# A minibinder at the strand edge and helical face of Gll1458

The starting design is an 85-residue minibinder that lays a three-stranded sheet against the Gll1458 protein from Gloeobacterales. All structures and binding outcomes described here come from computation, not measurement.

Target sequence: MQNWTCRPALRRPGECCVSDASAYAESEIVLPIRPNDYDYAAYLNNAVYVEFLEAGRMDWAERNRLDLFQSTFAPAVVRLELDYLRAFIRGRDPAMATVRTRLTELKLARLIFDQTLANAKGELCARAVVHVVMLNLEINKAVAASEALQRIRLPV

Starting design: GEEYESALFLRFKKDGKIVGRRLVRVKDDGKPVLNYMLDPSDPKDRKLIERAVRRAKEAFAKKNGIDPSKLTVDARPMLVRARKN

In silico complex, binder last:
Amino acid sequence: MQNWTCRPALRRPGECCVSDASAYAESEIVLPIRPNDYDYAAYLNNAVYVEFLEAGRMDWAERNRLDLFQSTFAPAVVRLELDYLRAFIRGRDPAMATVRTRLTELKLARLIFDQTLANAKGELCARAVVHVVMLNLEINKAVAASEALQRIRLPV
Amino acid sequence: GEEYESALFLRFKKDGKIVGRRLVRVKDDGKPVLNYMLDPSDPKDRKLIERAVRRAKEAFAKKNGIDPSKLTVDARPMLVRARKN
Repeated sequence: MQNWTCRPALRRPGECCVSDASAYAESEIVLPIRPNDYDYAAYLNNAVYVEFLEAGRMDWAERNRLDLFQSTFAPAVVRLELDYLRAFIRGRDPAMATVRTRLTELKLARLIFDQTLANAKGELCARAVVHVVMLNLEINKAVAASEALQRIRLPV
Repeated sequence: GEEYESALFLRFKKDGKIVGRRLVRVKDDGKPVLNYMLDPSDPKDRKLIERAVRRAKEAFAKKNGIDPSKLTVDARPMLVRARKN
């Protein structure tokens, strides 16, 4: 893939393009799987994958210095695509998962994330595409994604 | 090299509904806990978790005008990458 561009003619040289998904660092967390996270068949409960994905996006925000806790904007998930590729099985697999989170697209109204879960051996266990809108809580309406991210960015 | 810090993913609940989420990094004597997954079954780790949860719960309740006795907190340990400084 060679031809995506931030529009340099609209920006001074050296400026970070916050409207470009590549401007944001990907992030990684490691989570334990608790006994109650497994279902009756000793597989990781499907709903817990969603909890892990959420934790990953929270960490992604912190890593990218985005103030989700004290802002007028809040993320809301509007679409989740989740592929269950390899189970986490109690007793077979160590009780831990690694979540990686990367922002892949900034559309007008949406942040689109690719997220993965891997087991202790580094095997891919789940892949997700997550669509997030940023709500302005003062007016209860979605706002332009790049504008919201610019407003909640913490100073370096 | 990159190191991991011990952290907690917290979900605050009131009346059975999630009303807030926080990520908090856990400190022991003012220092980050590094490369170690906190274990709630370990008495020392449990005390660190409980202290961090109590502090976060009080701050969340104060900010949002909620009676802390009405909140419950689900705390999940995790490792996060150490911050760049």

The binder's third strand runs along the target's strand at Ile29 to Pro32, with binder Leu79 pairing backbone to backbone with target Val30. Its first two strands cover a target helix bearing Glu51, Glu54, Met58, Asp59 and Glu62. Each step mutates the best design so far, called the reference, and is compared with it.

## The helical face

The first step is Phe9Leu, in strand 1, and predicted affinity decreases. The phenylalanine lies across target Glu54, Ala55 and Met58, whereas leucine reaches only Met58. The broad ring probably covers this stretch of helix better.

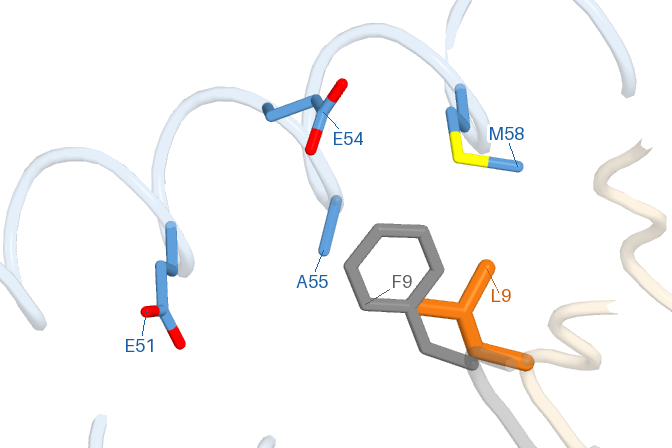
Phe9Leu beside target Glu51, Glu54, Ala55 and Met58, with the old side chain gray, the new one orange and target residues blue. The close-ups each come from a single predicted structure, whose polar contacts are dashed; the text goes by what most predictions agree on, which may be fewer bonds.

With Leu23Tyr/Ala75Val/Ala82Pro, computed binding goes up, and this design becomes the reference. In strand 2, tyrosine keeps leucine's contact with target Asp59, adds a hydrogen bond to it and extends to Glu62. Binder Val75 retains a backbone hydrogen bond to target Arg34, while Pro82 grazes target Arg63. The tyrosine is a plausible contributor, although the mutations cannot be separated.

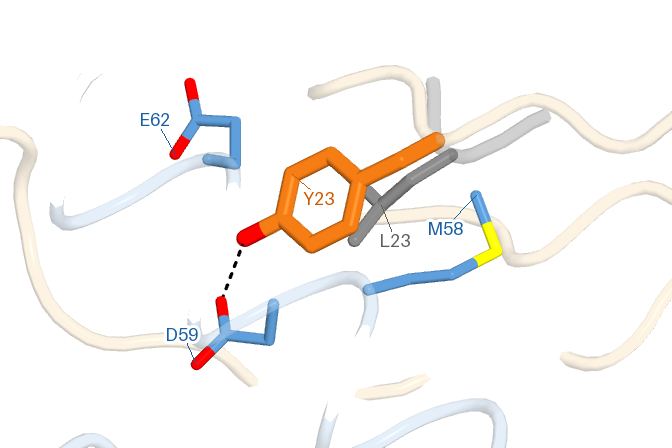
Leu23Tyr with target Met58, Asp59 and Glu62.

## Strand 3 and the target's Arg34

Arg76Gln increases predicted affinity and is carried forward. The arginine forms salt bridges with target Asp37 and Glu51 but sits close to the positive Arg34. Glutamine gives up those bridges, stays against target Leu31 and hydrogen bonds to Arg34. Relief of charge repulsion may outweigh the lost pairings.

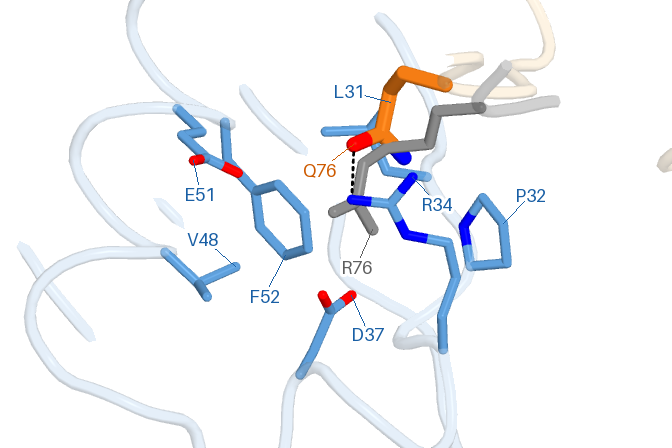
Arg76Gln among target Leu31, Pro32, Arg34, Asp37, Val48, Glu51 and Phe52.

Arg22Lys/Met37Gly/Gln76Asn sends computed binding down. Binder Lys22 lacks the arginine's hydrogen bond to the backbone of target Phe69, and the shorter Asn76 no longer bonds to target Arg34. Glycine removes the binder methionine that covers target Val30, Leu31 and Pro32. Any of these losses could matter.

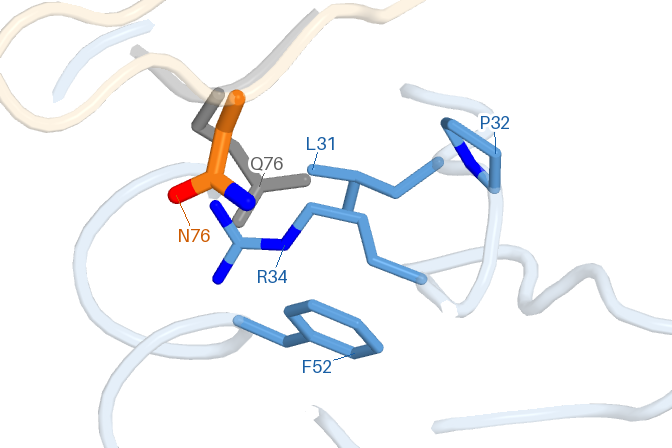
Gln76Asn with target Leu31, Pro32, Arg34 and Phe52.

After Gln76Arg/Leu79Ile/Arg81Gly, predicted affinity decreases sharply. The restored arginine regains its salt bridges but again crowds target Arg34. Binder Ile79 makes the same contacts as leucine, while Gly81 exchanges a salt bridge with target Glu28 for backbone pairing. The reversal at position 76 likely explains part of the drop.

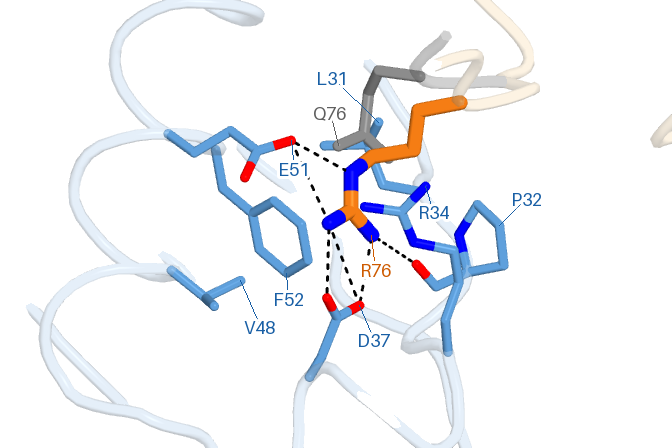
Gln76Arg among target Leu31, Pro32, Arg34, Asp37, Val48, Glu51 and Phe52.

## The helix and the neighboring strand edge

Computed binding goes down with Arg21Leu, in strand 2. Leucine finds nonpolar contact with target Met58 and Phe69 but forfeits the arginine's salt bridge to Glu54. At this position, charge pairing appears more valuable than the added hydrophobic contact.

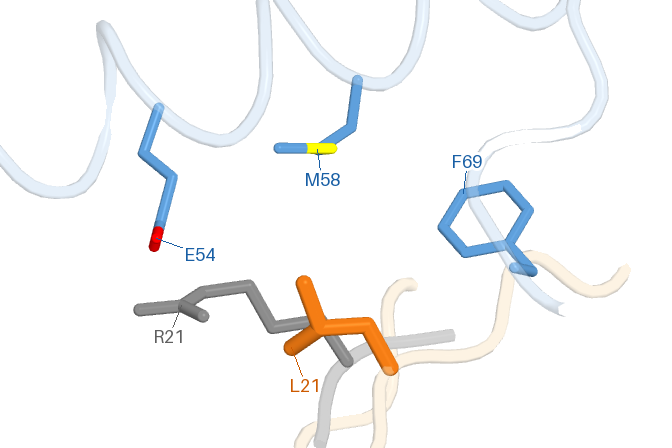
Arg21Leu with target Glu54, Met58 and Phe69.

Tyr23Phe/Leu79Ser/Arg83Leu brings a large decrease in predicted affinity. Phenylalanine keeps a ring against the helix but has no hydroxyl to offer target Asp59. Binder Ser79 preserves backbone pairing with target Val30 without side-chain packing, and Leu83 loses the salt bridge to target Glu62. The damage may be shared.

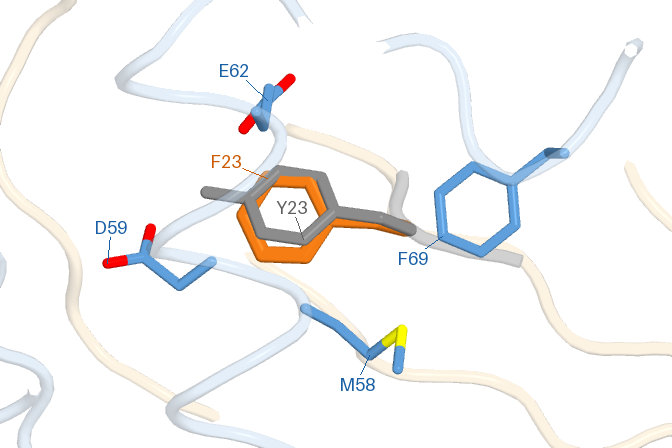
Tyr23Phe with target Met58, Asp59, Glu62 and Phe69.

For Phe9Ile/Arg21Gln/Leu79Lys, computed binding goes far down. The variant cannot be placed reliably on the target, so its contacts are unknown. Chemically, it removes the ring over target Met58 and a positive partner of Glu54, and introduces a charge beside the nonpolar Val30.

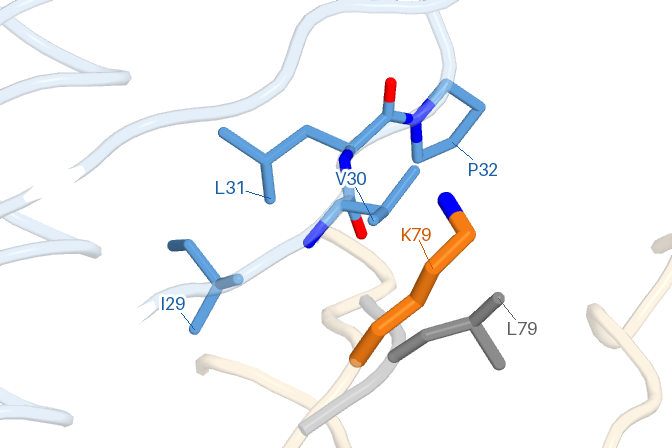
Leu79Lys near target Ile29, Val30, Leu31 and Pro32, with the variant laid onto the reference's pose.

Predicted affinity decreases steeply with Phe9Ala/Gln76Asp/Met78Leu. Binder Ala9 has no lasting contact with the helix, and nearby Arg11 loses its hold on target Glu51 and Glu54. Binder Leu78 meets target Ile29 and Leu31 just as methionine does. Asp76 forms a salt bridge with target Arg34, but this does not rescue the combination.

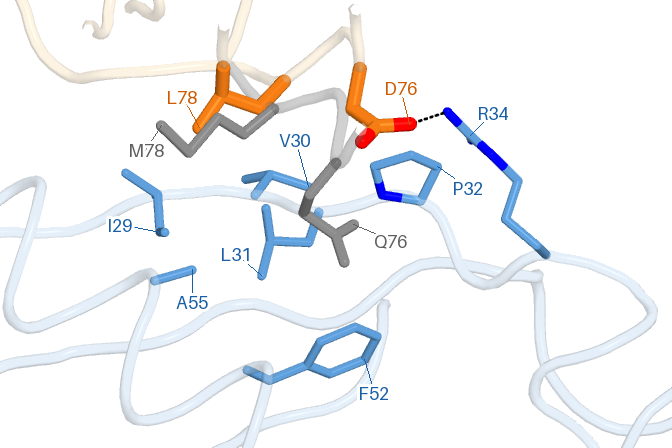
Met78Leu and Gln76Asp with target Ile29 to Pro32, Arg34, Phe52 and Ala55.

The step Tyr23Ile/Met37Ile/Val75Ala takes computed binding down by a wide margin. Binder Ile23 touches target Met58 and Asp59 but loses the hydrogen bond and the reach to Glu62. Binder Ile37 retains only target Pro32, and Ala75 slips away from target Arg34. Alanine makes that backbone bond in the starting design, so its loss may reflect a wider shift.

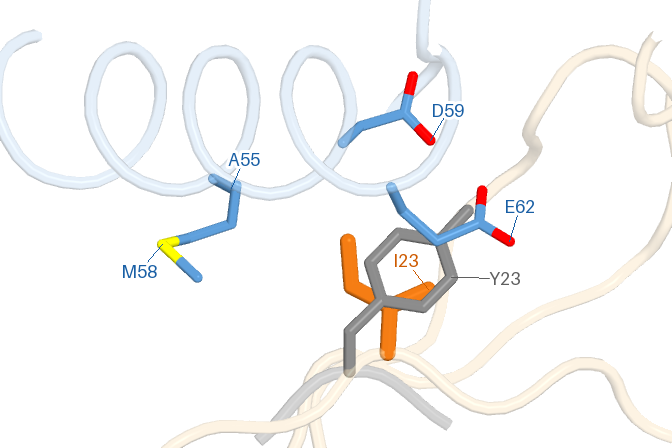
Tyr23Ile with target Ala55, Met58, Asp59 and Glu62.

## Around the target's Glu28, Glu62 and Arg63

Tyr4Arg/Leu79Val/Arg81Gln increases predicted affinity and supplies the new reference. Binder Arg4 replaces tyrosine's hydrogen bond to target Glu28 with a salt bridge, taking over from Arg81. Gln81 bonds to the backbone of Glu28 and rests against target Arg63, where a neutral side chain may be more comfortable. Binder Val79 keeps its backbone pairing, though packing against target Val30 is lost at both 4 and 79. Further along, binder Arg83 and Lys84 engage Arg63. No mutation can be credited individually.

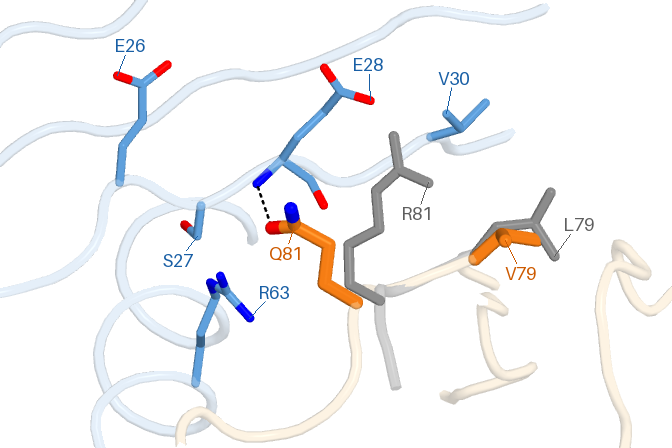
Arg81Gln and Leu79Val with target Glu26, Ser27, Glu28, Val30 and Arg63.

Arg25Lys, in strand 2, leaves computed binding essentially unchanged, and the reference stays. The salt bridge to target Glu62 disappears, as does binder Gln76's hydrogen bond to target Arg34. Neither seems indispensable here, the former perhaps because binder Arg83 also pairs with Glu62.

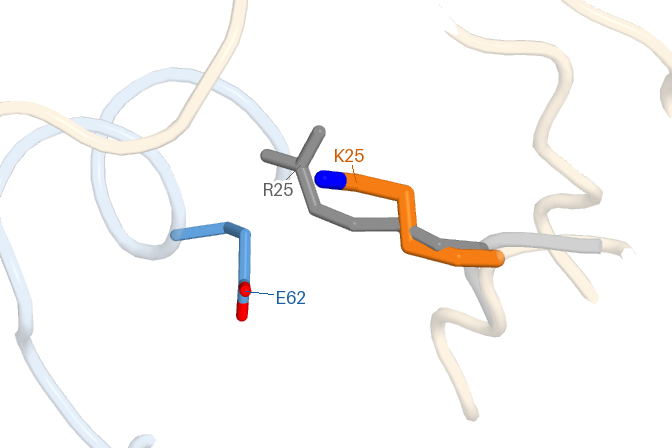
Arg25Lys beside target Glu62.

Under Phe9Arg/Gln81Glu/Pro82Leu, predicted affinity decreases greatly. No dependable binding geometry emerges, so any explanation is tentative. Arginine replaces the ring over target Ala55 and Met58, glutamate would bring negative charge toward target Glu28, and leucine replaces a proline whose backbone bonds to target Arg63.

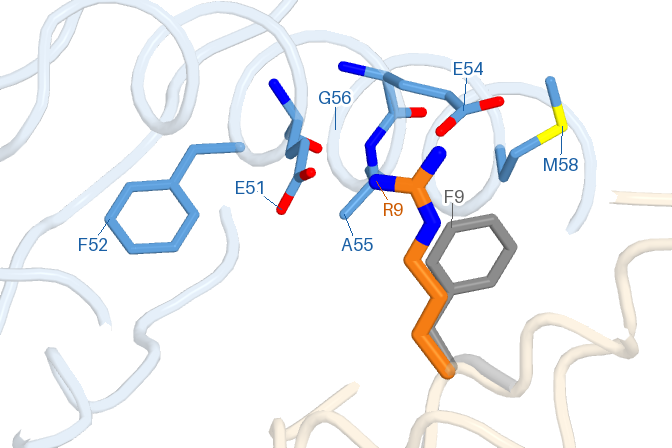
Phe9Arg near target Glu51, Phe52, Glu54, Ala55, Gly56 and Met58, with the variant laid onto the reference's pose.

## Across the binder's sheet

Arg11Leu/Arg21Asn/Val79Ala drives computed binding down heavily. Again the placement is too uncertain to read contacts from. In the reference, both arginines pair with target Glu54 and Arg11 also bonds to the backbone of Glu51, so neutralizing them probably costs much. The share due to alanine is unknown.

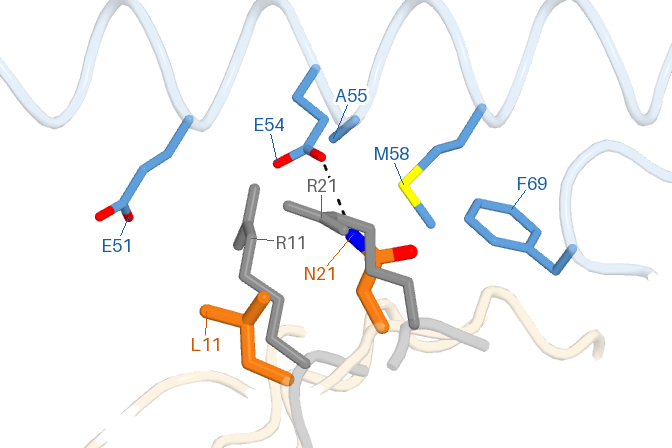
Arg21Asn and Arg11Leu with target Glu51, Glu54, Ala55, Met58 and Phe69.

With Gln76Ser/Pro77Leu/Asn85Ser, predicted affinity decreases. Serine only brushes target Leu31 and lacks glutamine's hydrogen bonds to Arg34 and the Pro32 backbone. Binder Leu77 still meets target Pro32, and the terminal residue remains peripheral. The contacts point toward the short side chain at 76, without isolating it.

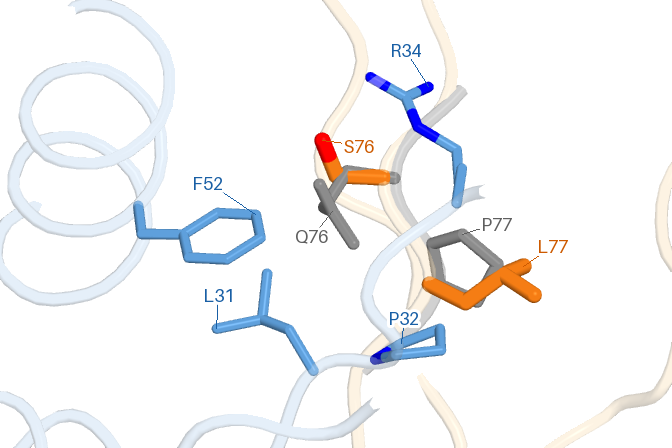
Gln76Ser and Pro77Leu with target Leu31, Pro32, Arg34 and Phe52.

Computed binding goes down substantially for Tyr23Ala/Val79Leu/Gln81Thr. Alanine abandons target Asp59 and Phe69 and hardly reaches Glu62, while threonine loses the bond to the backbone of target Glu28. Binder Leu79 recovers packing against target Val30, apparently too little to compensate.

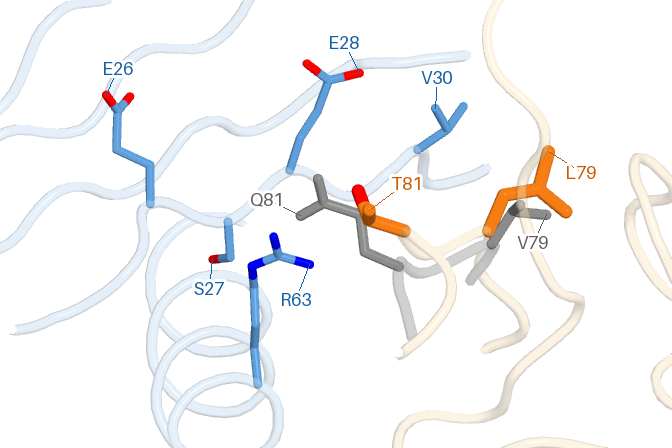
Gln81Thr and Val79Leu with target Glu26, Ser27, Glu28, Val30 and Arg63.

## What the target asks of a binder

The best design overall carries Tyr4Arg/Leu23Tyr/Ala75Val/Arg76Gln/Leu79Val/Arg81Gln/Ala82Pro. Its predicted affinity is far higher than that of the starting design, and its interface is modelled with confidence.

Final design: GEERESALFLRFKKDGKIVGRRYVRVKDDGKPVLNYMLDPSDPKDRKLIERAVRRAKEAFAKKNGIDPSKLTVDVQPMVVQPRKN

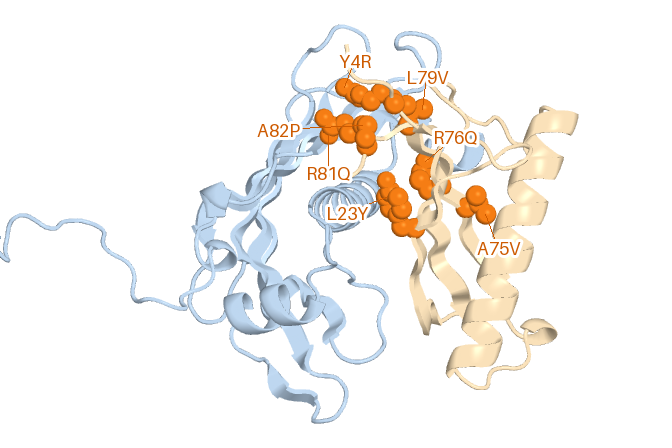
The final complex, with the target pale blue, the binder pale orange and side chains that differ from the start as orange spheres.

On the target's helix, the predictions favor phenylalanine at binder position 9 over Ala55 and Met58, and arginine at 21 facing Glu54. Beside Arg34, they favor neutral glutamine over arginine at binder position 76. Single mutations support each of these preferences.

Combined mutations suggest the rest. The favored binder has Tyr23 bonding to target Asp59, Arg11 beside target Glu51 and Glu54, and Met37 covering target Val30 to Pro32. It pairs its backbone with target Val30 through a nonpolar residue at 79, and places Arg4 against target Glu28, with Gln81 between target Glu28 and Arg63. Binder position 25 tolerates lysine.

The predictions argue against shrinking the aromatic residues at 9 and 23, neutralizing the partners of target Glu54, shortening Gln76, or crowding target Arg34 with positive charge, even where doing so gains salt bridges.